The starting design was a nanobody, modelled against a mammalian galectin, a member of a family of sugar-binding proteins.

The target: MASENLTVPHKATCPEGLRPGSVVRLRGVVPQEAARFHVNFLCGEEAGADTALHFNPRMDTGEVVFNSFEGGSWKKEERGRGLPFRRGEPFDLLLIAADDGYKVVIGDAEYHRFAHRVPPQRVRGLEVGGDVLLQAVRIF

The starting nanobody: QVQLQESGGGLVQPGGSLRLSCAASGSISEVEVFGWYRQPPGKQREWVATIFREGLTFYADSVKGRFAISRDNAKNTVYLQMNDLKPEDTAVYYCNAAQTSGSSWGQGTQVTVSS

Residues are numbered sequentially along each chain, without an antibody scheme. Nothing was tested at the bench: the structures and every effect on binding were predicted by a model.

The nanobody lay across the target's strands. From CDR2, F52 covered target V23 and L94, F58 covered target L94, I96 and V105, and L56 reached target D108. V33 in CDR1 and A98 in CDR3 met target F140, while framework W47 rested against target P20, G21 and A98. Binder E32, E54 and D61 formed salt bridges with target R138, R25 and R113, respectively.

The first mutant carried F34→L, and with it the binder's predicted hold on the target tightened. Neither side chain at this CDR1 position touched the target consistently, so the contacts did not explain the gain. This mutant became the current lead.

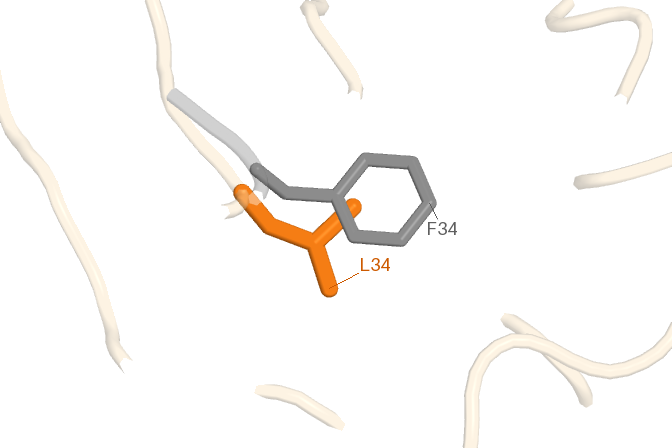
F34→L, with no target residue near enough to draw; in the close-ups, old side chains are gray, new ones orange and target residues blue. In every panel, a dashed line is a polar contact in that particular model; the text follows the consensus of the predictions, so the two can differ.

Swapping in E32→Q, F58→I and T100→W left a much weaker predicted binder, and the current lead stayed. The pose shifted. Binder Q32 left target F140 to hydrogen-bond with R25, I58 traded target V105 for K103, and W100 spread over target R25, R27 and A136 through R138. These new contacts apparently did not repay the move, though no single change could be blamed.

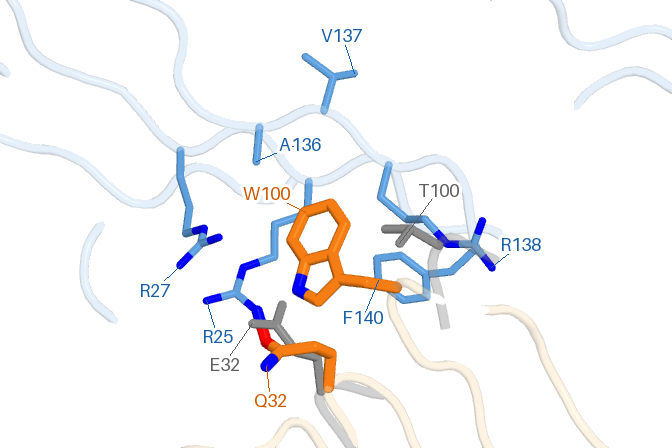
T100→W and E32→Q near target R25, R27, R138 and F140, with the old binder laid onto the new pose.

F52→L, G55→L and T100→E, compared with the current lead, produced tighter predicted binding. Binder E100 kept threonine's contacts with target R138 and F140 and added a salt bridge to that arginine. The smaller L52 retained only target L94, binder V33 now reached target V23, and L55 made no lasting contact. The new charge pair was a plausible contributor, but was not tested alone. All three changes were carried forward.

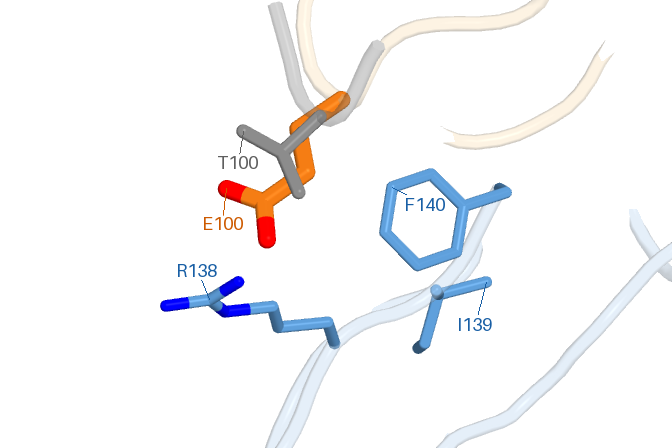
T100→E beside target R138, I139 and F140.

When L56→S and F58→T were introduced, predicted binding declined sharply. Binder S56 no longer reached target D108, and T58 kept target I96 but lost V105. Two small polar side chains probably left the hydrophobic patch poorly covered. Both were dropped.

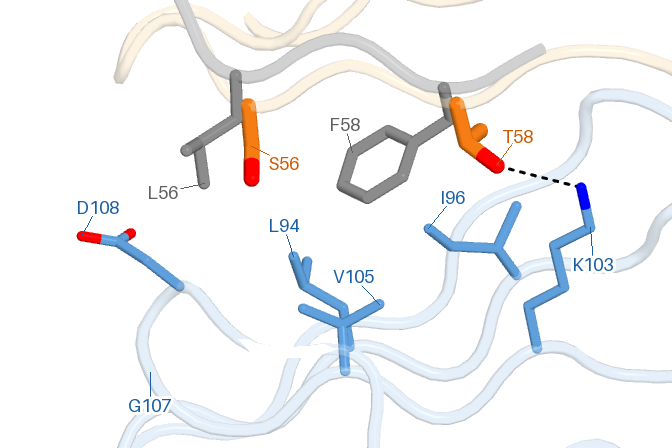
F58→T and L56→S near target L94, I96, V105 and D108.

The mutant with S29→A and E54→D was computed to enhance affinity. Binder position 29 stayed clear of the target. The shorter D54 kept the salt bridge to target R25, although it sat near the like charge of target D92. The contacts offered no clear reason for the gain, and both changes went into the current lead.

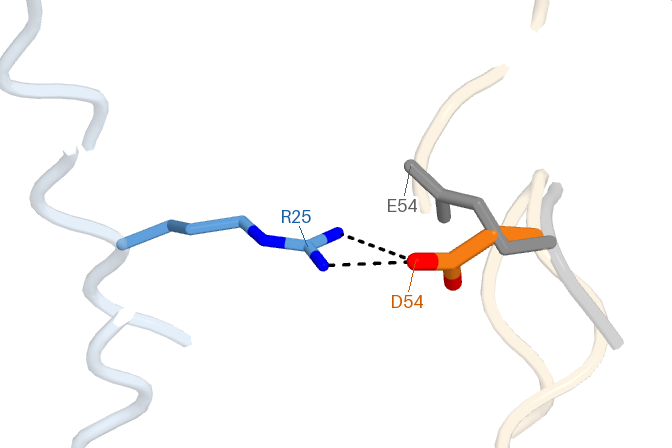
E54→D beside target R25.

With E32→R, D54→E and L56→I present, the predicted hold stayed about the same, although the pose moved. Binder R32 left target R138 and F140, made a salt bridge with D92 and hydrogen-bonded to the G107 backbone, while lying close to the positive R25. Binder E54 left target R25 for D108, and I56 moved to target A109. A different set of contacts seemed to compensate for those lost, and the current lead was kept.

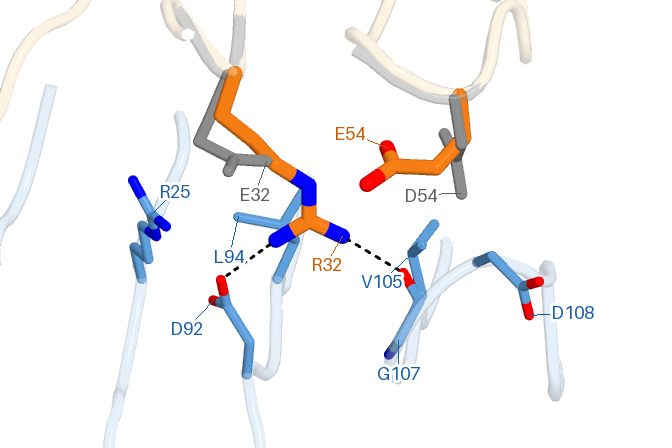
E32→R and D54→E near target R25, D92, G107 and D108, with the old binder laid onto the new pose.

Swapping in L52→Y alone gave a far weaker predicted binder. Tyrosine still touched target L94, but binder D54 lost its salt bridge to target R25. Binder E32 paired with that arginine instead, and binder R53 came unfavorably close to it. Phenylalanine had occupied position 52 earlier with the 54 bridge intact, so the hydroxyl, or a ring in these altered surroundings, may have been the difficulty. Leucine stayed.

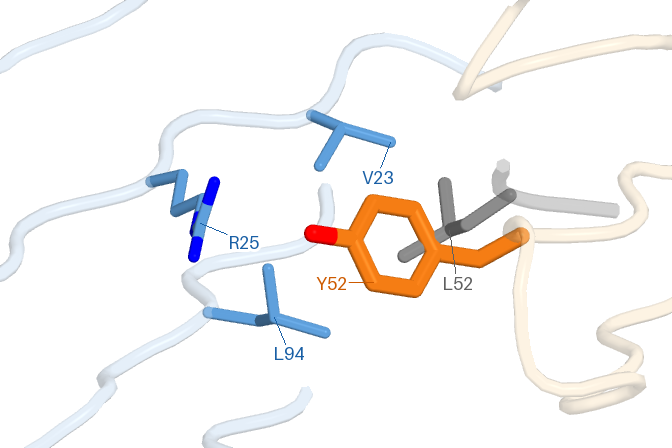
L52→Y near target V23, R25 and L94.

V33→F, compared with the current lead, produced much looser predicted binding. The ring kept target V23 and F140 and added L94, yet the salt bridges from binder E32 to target R138 and from binder D54 to target R25 both disappeared, with E32 turning to R25. The extra bulk probably displaced its charged neighbors, and the change was discarded.

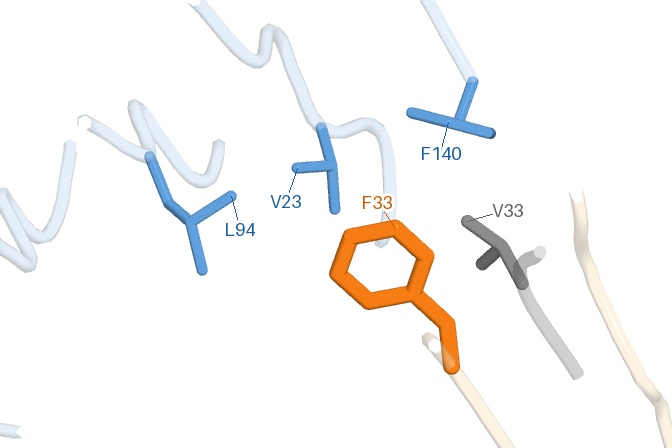
V33→F among target V23, L94 and F140.

When E32→D and L56→I were introduced, predicted binding fell steeply. Binder D32 still paired with target R138 and touched F140, but its shorter chain no longer lay along the arginine. Binder I56 left target D108 for L94. Isoleucine had appeared there in a neutral mutant, though in another pose, so the cost could not be assigned to either change. Neither was kept.

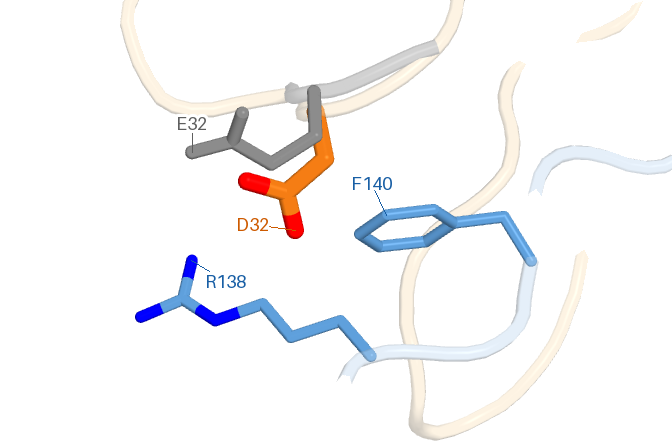
E32→D beside target R138 and F140.

The combination of V33→I, T50→Y and Y59→R greatly reduced computed affinity and was set aside. Binder I33 kept valine's partners, and R59 lost tyrosine's faint contact with target K103. Where threonine had only grazed target G21 and V23, binder Y50 pressed against both and hydrogen-bonded to the G21 backbone. But the pose shifted, and binder E32 lost target R138 and F140. Added bulk may have pushed the binder out of position.

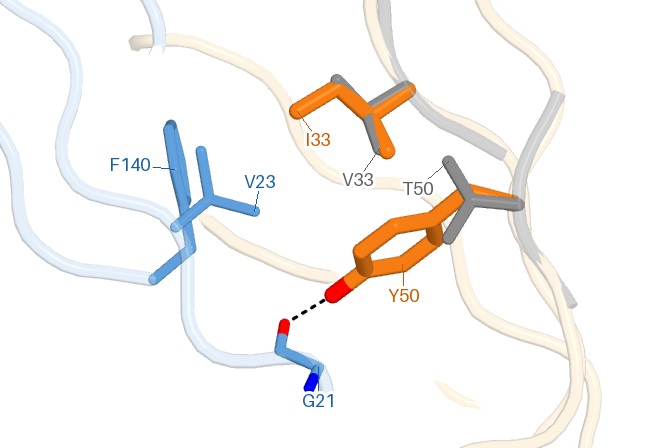
V33→I and T50→Y near target G21, V23 and F140, with the old binder laid onto the new pose.

With E32→W and L56→Y in place, the predicted hold loosened greatly. Binder W32 touched target R25 and F140 but had no charge to offer R138, and Y56 moved from target D108 onto I96 and V105. In the shifted pose, binder L52 lost target L94 and binder D54 lost target R25. The larger rings seemed a poor exchange for those salt bridges, and the current lead stood.

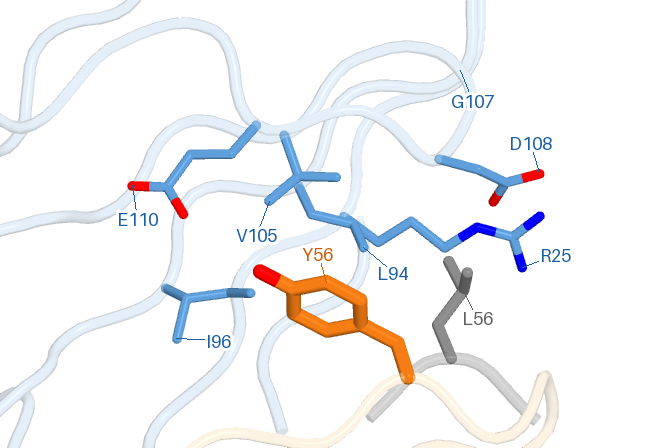
L56→Y near target L94, I96, V105 and D108.

Swapping in V33→T left a much weaker predicted binder. Threonine is about the size of valine, but replaces a methyl with a hydroxyl. It lost target V23 and only brushed F140, while binder L52, L56 and E100 lost close contact with target L94, D108 and R138, respectively. Taken with the phenylalanine result, this suggested that the site needed a side chain both small and nonpolar. Valine stayed.

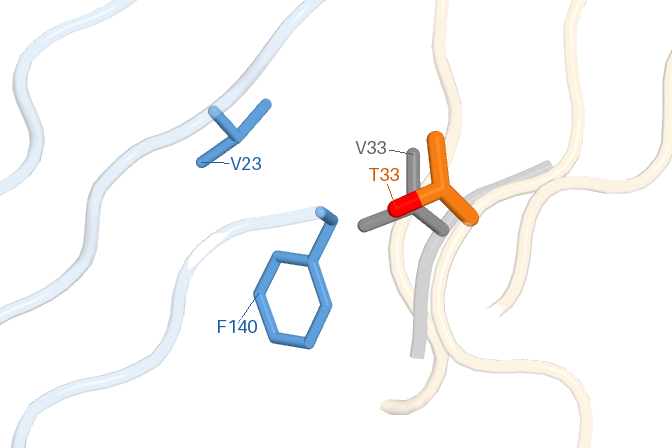
V33→T near target V23 and F140.

E30→G, compared with the current lead, produced equivalent predicted binding. Neither residue at this CDR1 position engaged the target, which probably explained why removing a charge mattered so little. The change was not adopted.

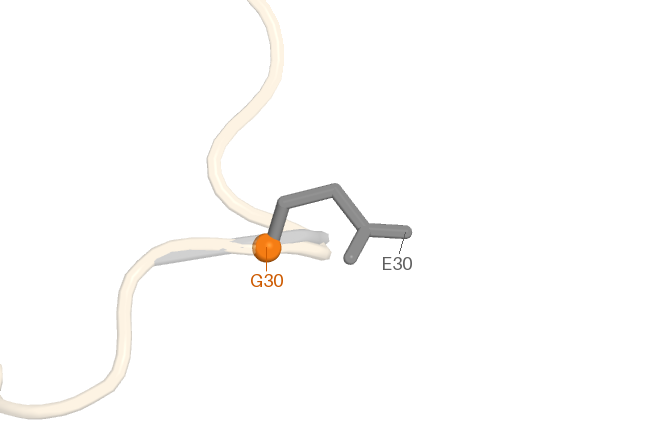
E30→G, with no target residue near enough to draw.

When F58→L was introduced, predicted binding held steady. Leucine kept target I96 but gave up L94 and V105. Elsewhere, binder W47 gained target I96 and a backbone hydrogen bond to D99, and binder K64 formed a salt bridge with target E110, perhaps making up the difference. An aromatic ring was thus dispensable here, although the current lead retained it.

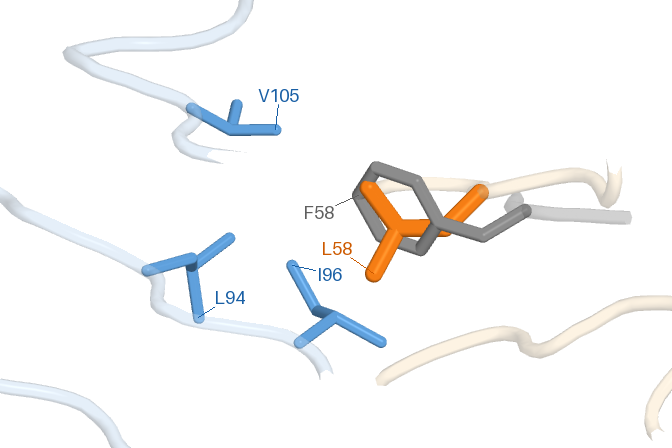
F58→L near target L94, I96 and V105.

The mutant with L34→I, A98→S and Q99→T reduced computed affinity and was dropped. Binder position 34 remained out of contact, and position 99 still only skimmed target F140. Binder S98 largely lost alanine's contact with that ring, and binder E32 no longer lay along target R138. A hydroxyl beside F140 may have been unwelcome, as at position 33, but the serine was not tested alone.

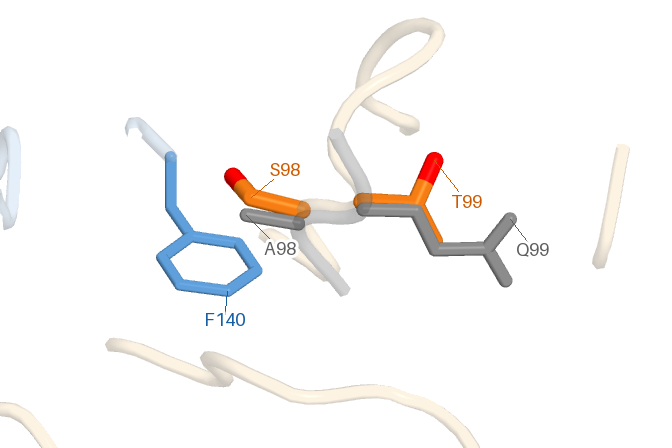
A98→S and Q99→T beside target F140.

With D54→Y and E100→L present, the predicted hold loosened sharply. Binder Y54 left target R25 for D108, while L100 still touched target R138 but lost both the salt bridge and F140. The pose moved, and binder E32 switched from target R138 to R25. Removing two acids that had faced arginines was the likely cause, and both acids stayed in the current lead.

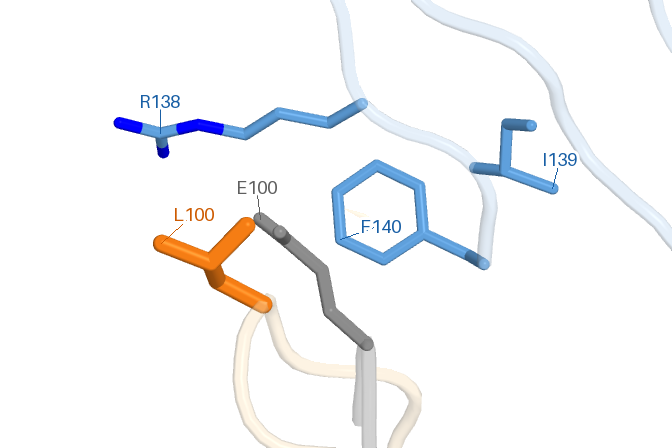
E100→L beside target R138, I139 and F140.

Swapping in F58→Y gave a far weaker predicted binder and was not kept. Tyrosine touched the same target residues, L94, I96 and V105, so the contacts did not account for the loss. One possibility was the cost of burying a hydroxyl against a hydrophobic patch, which would fit the tolerance for leucine.

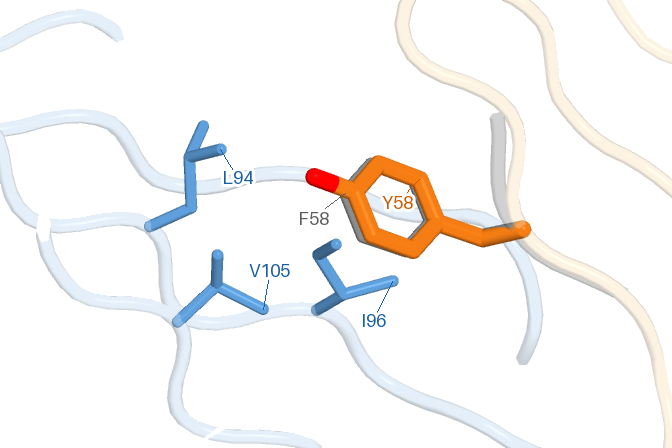
F58→Y against target L94, I96 and V105.

R53→K, D54→E and S103→E, compared with the current lead, produced equivalent predicted binding. Binder position 53 stayed out of contact, E54 bridged to target R27 as well as R25, and the previously uninvolved position 103 paired with target R19. Meanwhile binder D61 lost its bridge to target K103, and binder E32 and F58 lost close contact with target R138 and L94, respectively. Gains and losses apparently cancelled, leaving the current lead in place.

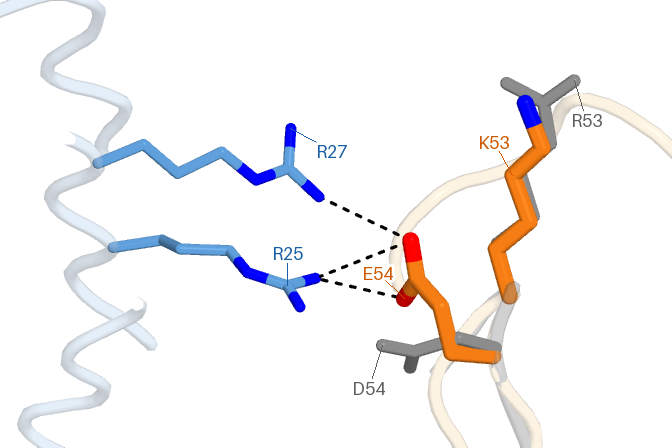
D54→E and R53→K near target R25 and R27.

The best design overall was therefore the fifth mutant, carrying S29→A, F34→L, F52→L, E54→D, G55→L and T100→E. It was predicted to bind far better than the starting nanobody, and its interface was modelled with confidence.

The final nanobody: QVQLQESGGGLVQPGGSLRLSCAASGSIAEVEVLGWYRQPPGKQREWVATILRDLLTFYADSVKGRFAISRDNAKNTVYLQMNDLKPEDTAVYYCNAAQESGSSWGQGTQVTVSS

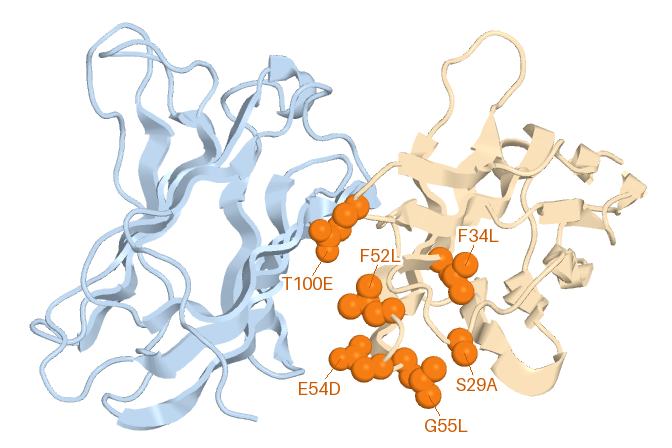
The whole final complex, with the target pale blue, the binder pale orange and side chains that differ from the start as orange spheres.

For this target, the predictions favored a closely fitted hydrophobic center bordered by acids. In the center, they favored a small nonpolar valine at binder 33 against target V23 and F140, leucine at 52 against target L94, and phenylalanine or leucine at 58 over target I96. The best design also kept binder A98 against target F140, L56 against target D108, and framework Y37 and W47 around target G21. At the border, it placed glutamates at binder 32 and 100 against target R138, an acid at 54 against target R25, and D61 against target K103 and R113.

The predictions argued against tyrosine at binder 52 or 58, and against either a ring or a hydroxyl at 33. With less certainty, because the changes came in groups, they also disfavored small polar residues at 56, 58 and 98, and uncharged replacements for the acids at 32, 54 and 100. Above all, they gave little reward for new contacts that came at the expense of the pose or the existing salt bridges.